A nanobody against a Cir/Yir/Bir variant antigen of Plasmodium berghei

The surface that this nanobody covered was mostly helical, with a loop at one edge. The helices presented aromatic and aliphatic side chains among polar ones, and the loop carried an isoleucine and acidic groups. The target was a putative Cir/Yir/Bir variant antigen protein of Plasmodium berghei, or possibly one domain of it. The structures and binding effects described here are credible, but all were computed and none was measured.

Target sequence: MDINISHMSKFYKLLKLLCDMDTSYNNENSSQALEHAKAFADEYQKLLNDDNNIDNSSYNKVLLVLSNYYNNFEKGRSYNGTSINLSP

Starting nanobody: QVQLVESGGGLVQPGGSLRLSCAASGFTFSNHRMSWVRQAPGEGFEWVSSISRRGRTGDGDSAKGRFTTSRDDAKNTLYLQMSNLQPEDTGVYYCATELTDSRGLLRLSWGQGTQVTVSS

Structure prediction before any mutation:
Amino acid sequence: MDINISHMSKFYKLLKLLCDMDTSYNNENSSQALEHAKAFADEYQKLLNDDNNIDNSSYNKVLLVLSNYYNNFEKGRSYNGTSINLSP
Amino acid sequence: QVQLVESGGGLVQPGGSLRLSCAASGFTFSNHRMSWVRQAPGEGFEWVSSISRRGRTGDGDSAKGRFTTSRDDAKNTLYLQMSNLQPEDTGVYYCATELTDSRGLLRLSWGQGTQVTVSS
């Protein structure tokens, strides 16, 4: 994997935001979950627009995985309740 | 309304070539990084390539040396030139981009895809 320590820190931040989104929904705090989702979007866009990494295969594979997980999380949360529904 | 429409797929023999196009509308195409991804039957999505706003490209392992990604910002069109196609390249090819909706949330946008079938 061609990911250095600086990349790991940034990817960790995105992963933590996904976990915080999940925790906020499990605690029925929809406004906090939305806040984390917005923060994820902001940080993700910064990493996506970093042209210095466009040719780094591992970097781009991780971004795709994270965006796919985020997108599936978004689709699953359309139900109101105490837990997040991640099924289609 | 955001639209991404892939075209140019078809049936080719091993070793053959195809040129895929993706027509984009409903957003400022020149401001966004664009990507090609594919899905083979019974498999997950695989990153094929990306191209930055400034035209720099990054290729996935399957694309290196065989595929060329380009963009024409005047025509709002993304291209994938594929050569030396093999049966394992069979799948549905999608163009994709990341947009931000009115709430500030990330929205992954994909087209409906174009089928590429490599078979003798």
């Amino acid at each position: 994997m061609d990911i250095n320590i600086s990349h790991m820190s940034k990817f960790y931040k995105l992963l933590k935001l996904l976990c915080d989104m999940d925790t906020s929904y499990n605690n029925e705090n929809s406004s906090q979950a939305l806040e984390h989702a917005k923060a994820f979007a902001d940080e993700y866009q910064k990493l996506l627009n970093d042209d210095n990494n466009i040719d780094n295969s591992s970097y781009n594979k991780v971004l795709l995985v994270l965006s796919n997980y985020y997108n599936n999380f978004e689709k699953g949360r359309s139900y109101n309740g105490t837990s997040i529904n991640l099924s289609p | 309304q955001v639209q991404l429409v892939e075209s140019g797929g078809g049936l080719v023999q091993p070793g053959g070539s195809l040129r895929l196009s993706c027509a984009a509308s409903g957003f400022t195409f020149s401001n966004h990084r664009m990507s090609w991804v594919r899905q083979a039957p019974g498999e997950g999505f695989e990153w094929v390539s990306s191209i930055s706003r400034r035209g720099r490209t990054g290729d996935g392992d399957s694309a290196k040396g065989r595929f060329t990604t380009s963009r024409d910002d005047a025509k709002n069109t993304l291209y994938l030139q594929m050569s030396n196609l093999q049966p394992e390249d069979t799948g549905v090819y999608y163009c994709a981009t990341e947009l931000t909706d009115s709430r500030g949330l990330l929205r992954l946008s994909w087209g409906q895809g174009t089928q590429v079938t490599v078979s003798s």

Residues are numbered sequentially along each chain, without an antibody numbering scheme. At the start, the binder's CDR3 lay against the helices around target Tyr44, CDR2 met the loop at target Asp51 and Ile54, and CDR1 reached target Leu48 and Asn60. Each mutant changed the binder and was compared with the running best, initially the starting nanobody.

1. L99V was predicted to be harmless. Leu99 of CDR3 only grazed the target's Gln45, and the shorter valine did the same, so little seemed to depend on this side chain. The running best stayed as it was.

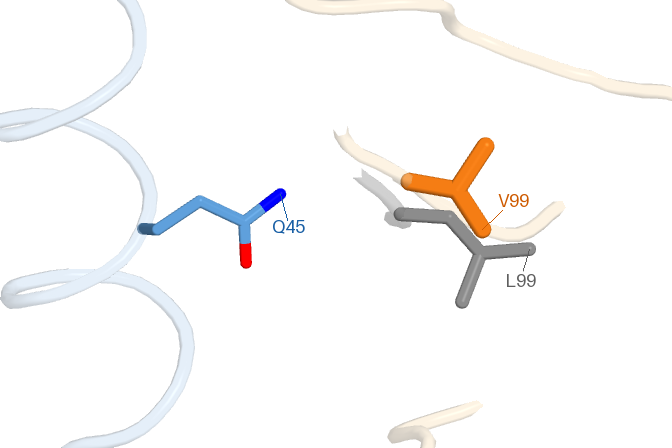
L99V beside target Gln45, with the old side chain in gray, the new one in orange and target residues in blue. In every panel, a dashed line is a polar contact in that particular model; the text counts only contacts that most of the models share.

2. With R33N, computed binding went down, and the change was dropped. Arg33 of CDR1 had rested against the target's Leu48 and formed hydrogen bonds to its backbone and to Asn60. Asparagine has less reach, but the mutant could not be placed reliably, leaving the cause uncertain.

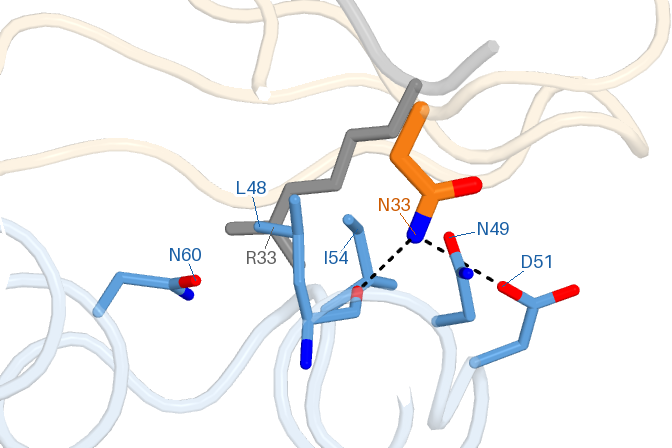
R33N with target Leu48, Asn49 and Asn60.

3. L106D was predicted to impair binding and was discarded. Leu106 of CDR3 had nestled among the target's Phe40, Ala41, Tyr44 and Tyr70, its backbone hydrogen-bonded to Tyr70. No dependable binding geometry emerged for the aspartate, plausibly because a charge is costly to bury in such nonpolar surroundings.

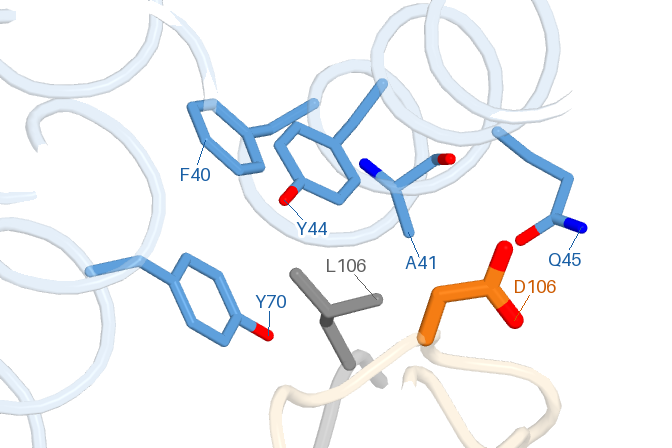
L106D among target Phe40, Ala41, Tyr44 and Tyr70.

4. R33K/G58W came out behind in the prediction and was not kept. Lysine retained the charge of Arg33 without its broad hydrogen-bonding group, while tryptophan added bulk in CDR2, where Gly58 had skimmed the target's Ile54 and Asp55. The complex was too uncertain to interpret, and either change could have been responsible.

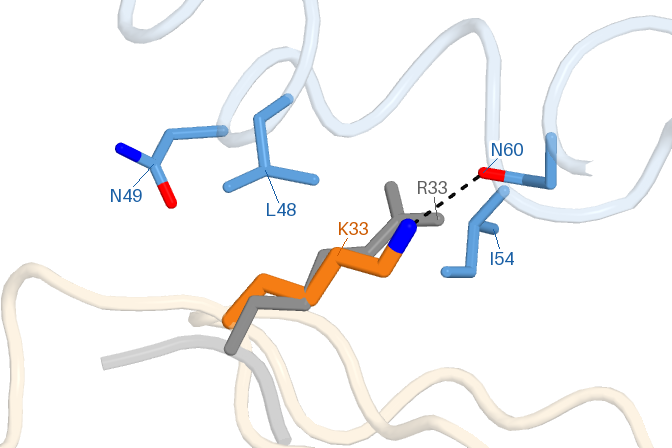
The R33K change of R33K/G58W, with target Leu48, Ile54 and Asn60.

5. Predicted affinity held steady with L105R, which was not adopted. Leu105 of CDR3 had lain against the target's Leu34, Ala37 and Lys38. Arginine kept Leu34 and Ala37, presumably through its aliphatic stem, but lost Lys38. Elsewhere, the binder's Arg56 settled against target Asp51.

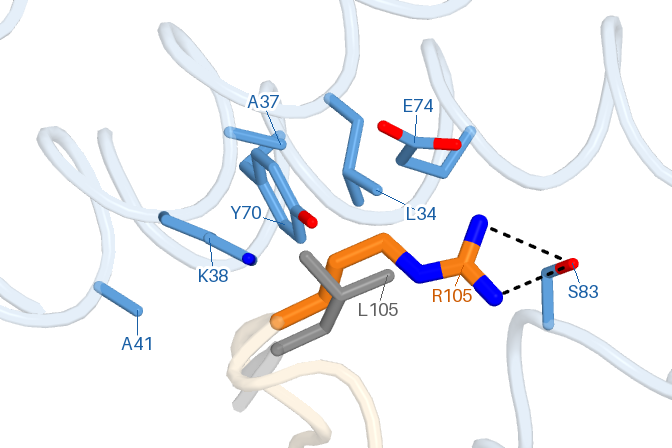
L105R beside target Leu34, Ala37 and Lys38.

6. R54K left computed binding about the same, and arginine stayed. The salt bridge from Arg54 of CDR2 to the target's Asp51 dwindled to a glancing contact with lysine. The pair apparently contributed little, as is common for charges that water can also satisfy.

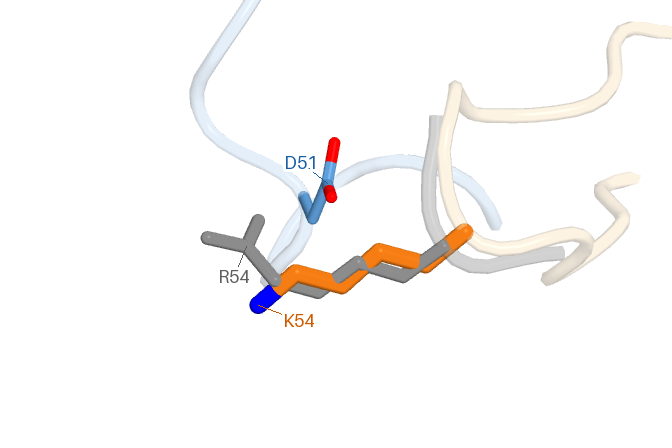
R54K opposite target Asp51.

7. With R56L, predicted affinity rose sharply, and the mutant became the running best. Arg56 of CDR2 had hydrogen-bonded to the backbone of the target's Asp51 and leaned on Ile54, whereas leucine simply rested against Asp51. Target Asp55 gained a backbone hydrogen bond with the binder's Asp59 and a salt bridge with its framework Lys64. The smaller residue may have let these neighbors engage the loop, a benefit that could depend on the rest of the interface.

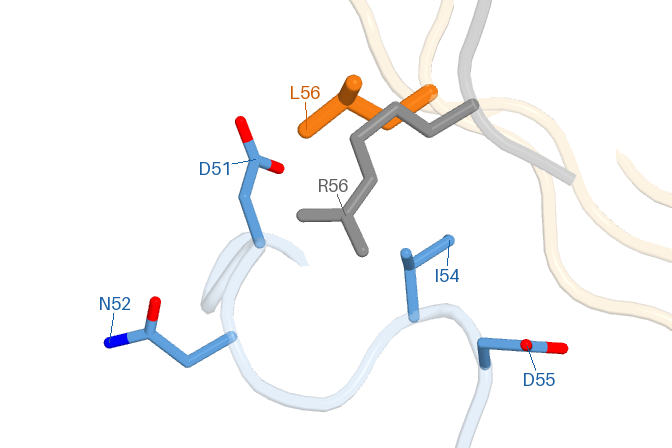
R56L at the target loop bearing Asp51, Ile54 and Asp55.

8. S50Y/S52Y was predicted to be harmful and was set aside. The CDR2 serines had brushed the target's Ile54, and Ser52 also Asp51. In a shifted pose, Tyr50 met target Leu64 and Tyr52 met target Asn60, while the binder's Arg33 exchanged target Leu48, Ile54 and Asn60 for Tyr44, Leu64 and Ser67. Together, the rings were probably too bulky for the original fit.

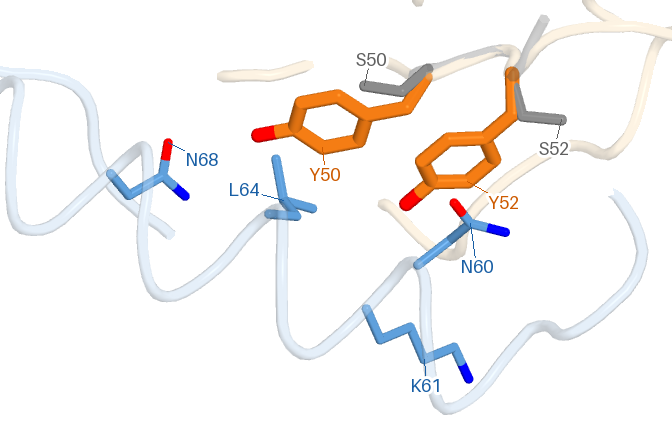
S50Y/S52Y near target Asn60, Lys61 and Leu64, with the old binder laid onto the new pose.

9. Computed binding went down steeply with R33H/R54H, which was rejected. Arg33 had contacted the target's Leu48, Ile54 and Asn60, and Arg54 had paired with its Asp51. Histidine is shorter and mostly uncharged, but without a trustworthy model of the complex, the loss could not be traced to either position.

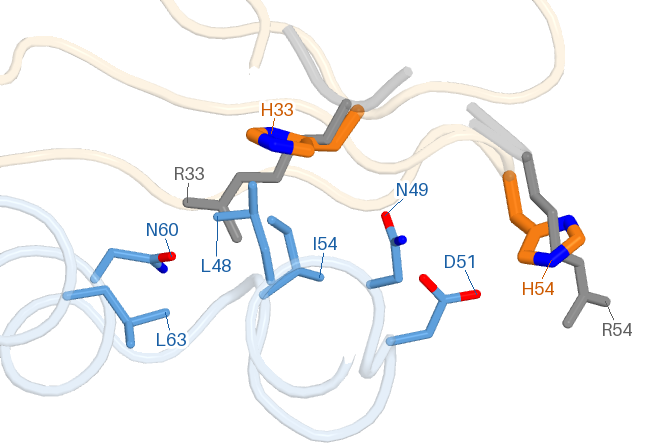
R33H/R54H with target Leu48, Asp51, Ile54 and Asn60.

10. L108S was predicted to improve binding and joined R56L in the running best. Leu108 of CDR3 had pressed against the target's Ser67; serine instead formed a hydrogen bond to Asn71, and the binder's Leu106 gained contact with target Gln45. A small hydroxyl side chain seemed better matched to this polar spot.

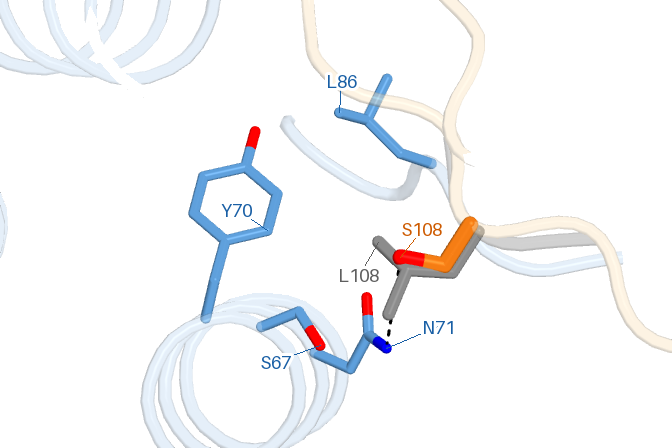
L108S near target Ser67, Tyr70 and Asn71.

11. E98F/L106F came out ahead in the prediction, and both CDR3 changes were carried forward. Phe98 kept the glutamate's contacts with the target's Tyr44 and Leu48 and its backbone hydrogen bond to Gln45, and added Ser67. Phe106 stayed among target Phe40, Ala41, Tyr44 and Tyr70, trading Gln45 for Ser67. The binder's Thr100 lost a hydrogen bond to target Gln45. The rings probably covered this largely nonpolar patch more fully, though their separate shares were unknown.

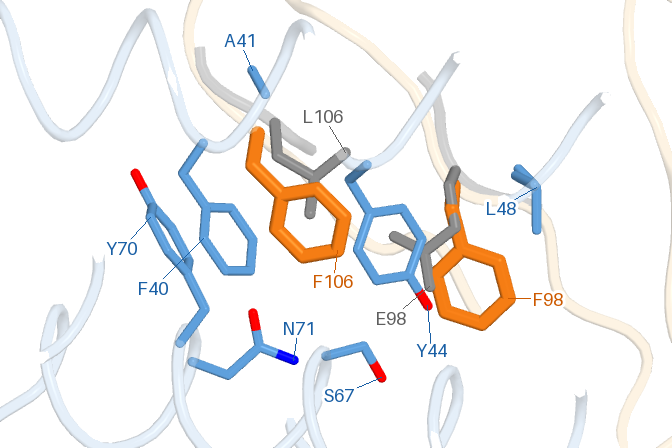
E98F/L106F against target Phe40, Tyr44, Leu48, Ser67 and Tyr70.

12. The reversion L56R made no appreciable difference to predicted affinity, so leucine remained. Arginine recovered its contacts with the target's Ile54 and the Asp51 backbone and formed its own salt bridge to Asp55, while the binder's Asp59 and Lys64 lost their hold on that aspartate. With CDR3 now altered, either arrangement apparently served, and leucine's earlier advantage seemed to depend on context.

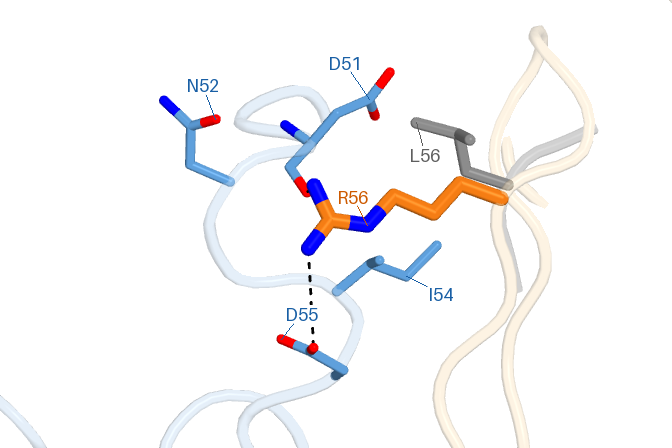
L56R beside target Asp51, Ile54 and Asp55.

13. S52N came out level in the prediction and was not retained. Where Ser52 had scarcely reached the target loop, asparagine hydrogen-bonded to Asp51 and lay against Ile54, which the binder's Leu56 now touched too. These added contacts brought no evident gain.

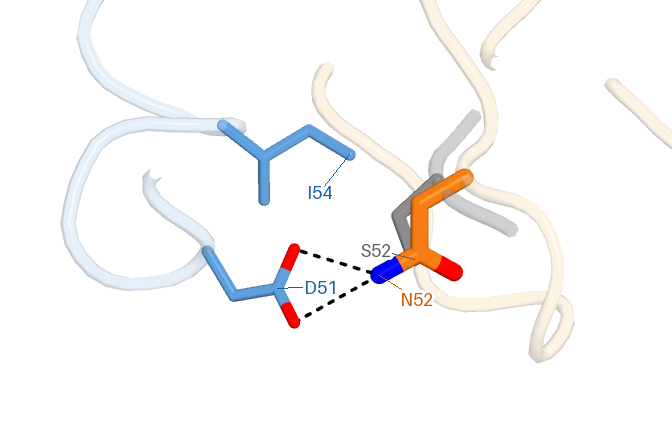
S52N next to target Asp51 and Ile54.

14. F106I was predicted to impair binding severely, and phenylalanine stayed. Isoleucine still touched the target's Phe40, Ala41, Tyr44 and Tyr70, exchanging Ser67 for Gln45, and the binder's Thr100 regained its hydrogen bond to Gln45. Such similar contacts hardly explained so large a loss; perhaps the β-branched side chain fitted the aromatic walls less closely.

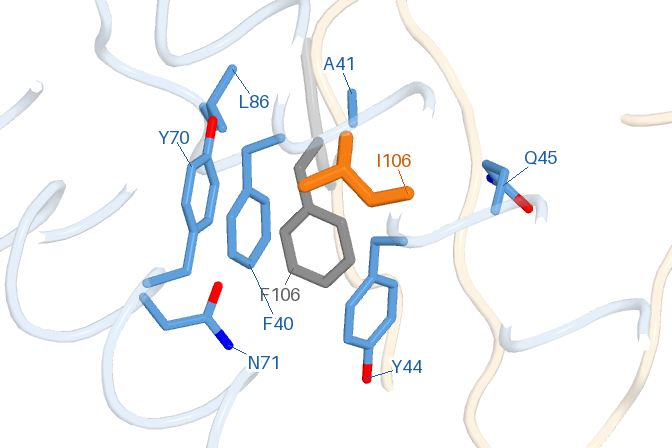
F106I among target Phe40, Tyr44, Gln45 and Tyr70.

15. R33G/S50G was predicted to be harmless but was not taken up. Gly33 had no lasting contact with the target, giving up Leu48 and Asn60, and Gly50 only grazed Ile54, against which the serine had packed. New hydrogen bonds, from the binder's Arg53 to target Asn49 and its Asp61 to target Ser57, may have compensated. Arg33 was thus dispensable in this setting, and its lost contacts alone may not account for the earlier setbacks at that position.

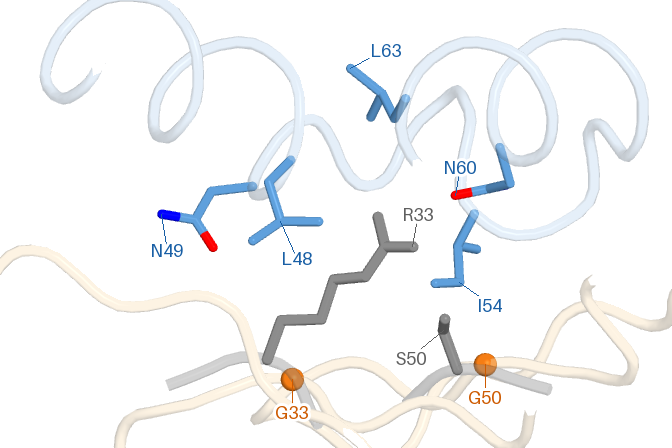
R33G/S50G with target Leu48, Ile54 and Asn60.

16. With F106S, predicted affinity fell heavily, and the change was discarded. Serine made a backbone hydrogen bond to the target's Tyr70 but none of the ring's packing contacts. The binder's Phe98 swapped target Ser67 for Ala41, and its Leu105 lost target Leu34. Leaving the aromatic patch unfilled probably unsettled the neighboring CDR3 residues as well.

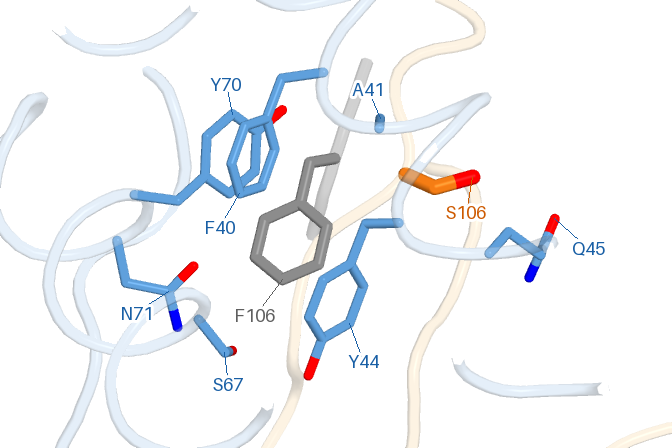
F106S facing target Phe40, Tyr44 and Tyr70.

17. Computed binding was essentially unchanged by R53K, and the running best stood. Arg53 of CDR2 had rested on the target's Asn49, whereas lysine found no stable partner, suggesting that this contact mattered little.

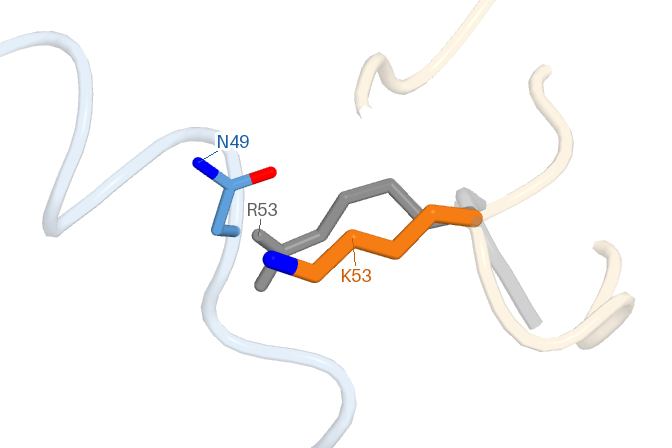
R53K near target Asn49.

The best design overall was the mutant from paragraph 11, carrying R56L/E98F/L106F/L108S. It came out far ahead of the starting nanobody in the prediction, and its interface was modelled with confidence.

Final nanobody: QVQLVESGGGLVQPGGSLRLSCAASGFTFSNHRMSWVRQAPGEGFEWVSSISRRGLTGDGDSAKGRFTTSRDDAKNTLYLQMSNLQPEDTGVYYCATFLTDSRGLFRSSWGQGTQVTVSS

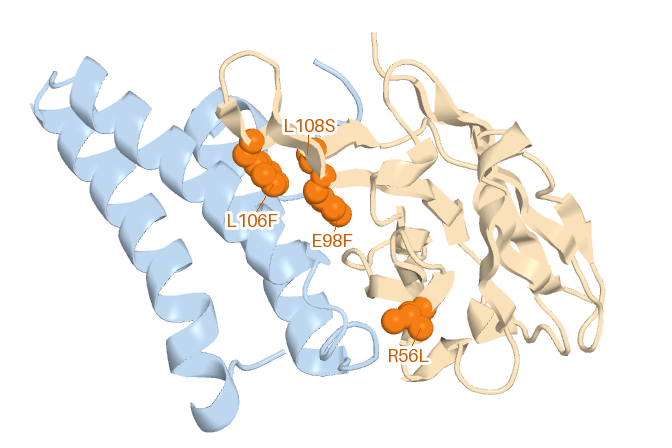
The whole final complex, with the target in pale blue, the binder in pale orange and the side chains that differ from the start as orange spheres.

On this target, the predictions favored covering the patch around Phe40, Ala41, Tyr44, Leu48 and Tyr70 with large nonpolar side chains. Phenylalanines at binder positions 98 and 106 did so together, and position 106 was especially sensitive: aspartate, serine and even isoleucine all lowered predicted affinity. Next to them, position 108 favored a small polar residue able to hydrogen-bond to target Asn71. The binder's framework Val37, Trp47 and Trp110 covered target Ser57, Asn60 and Leu64, but were never varied.

At the acidic loop, the predictions favored engaging target Asp55, either through binder Asp59 and Lys64 alongside Leu56 or, in the final background, through Arg56 directly. Binder positions 53, 54, 99 and 105 tolerated the substitutions tried. The models argued against paired tyrosines at binder positions 50 and 52, and for caution at 33, where mutants bearing asparagine, lysine or histidine fell behind, although glycine was accepted together with Gly50.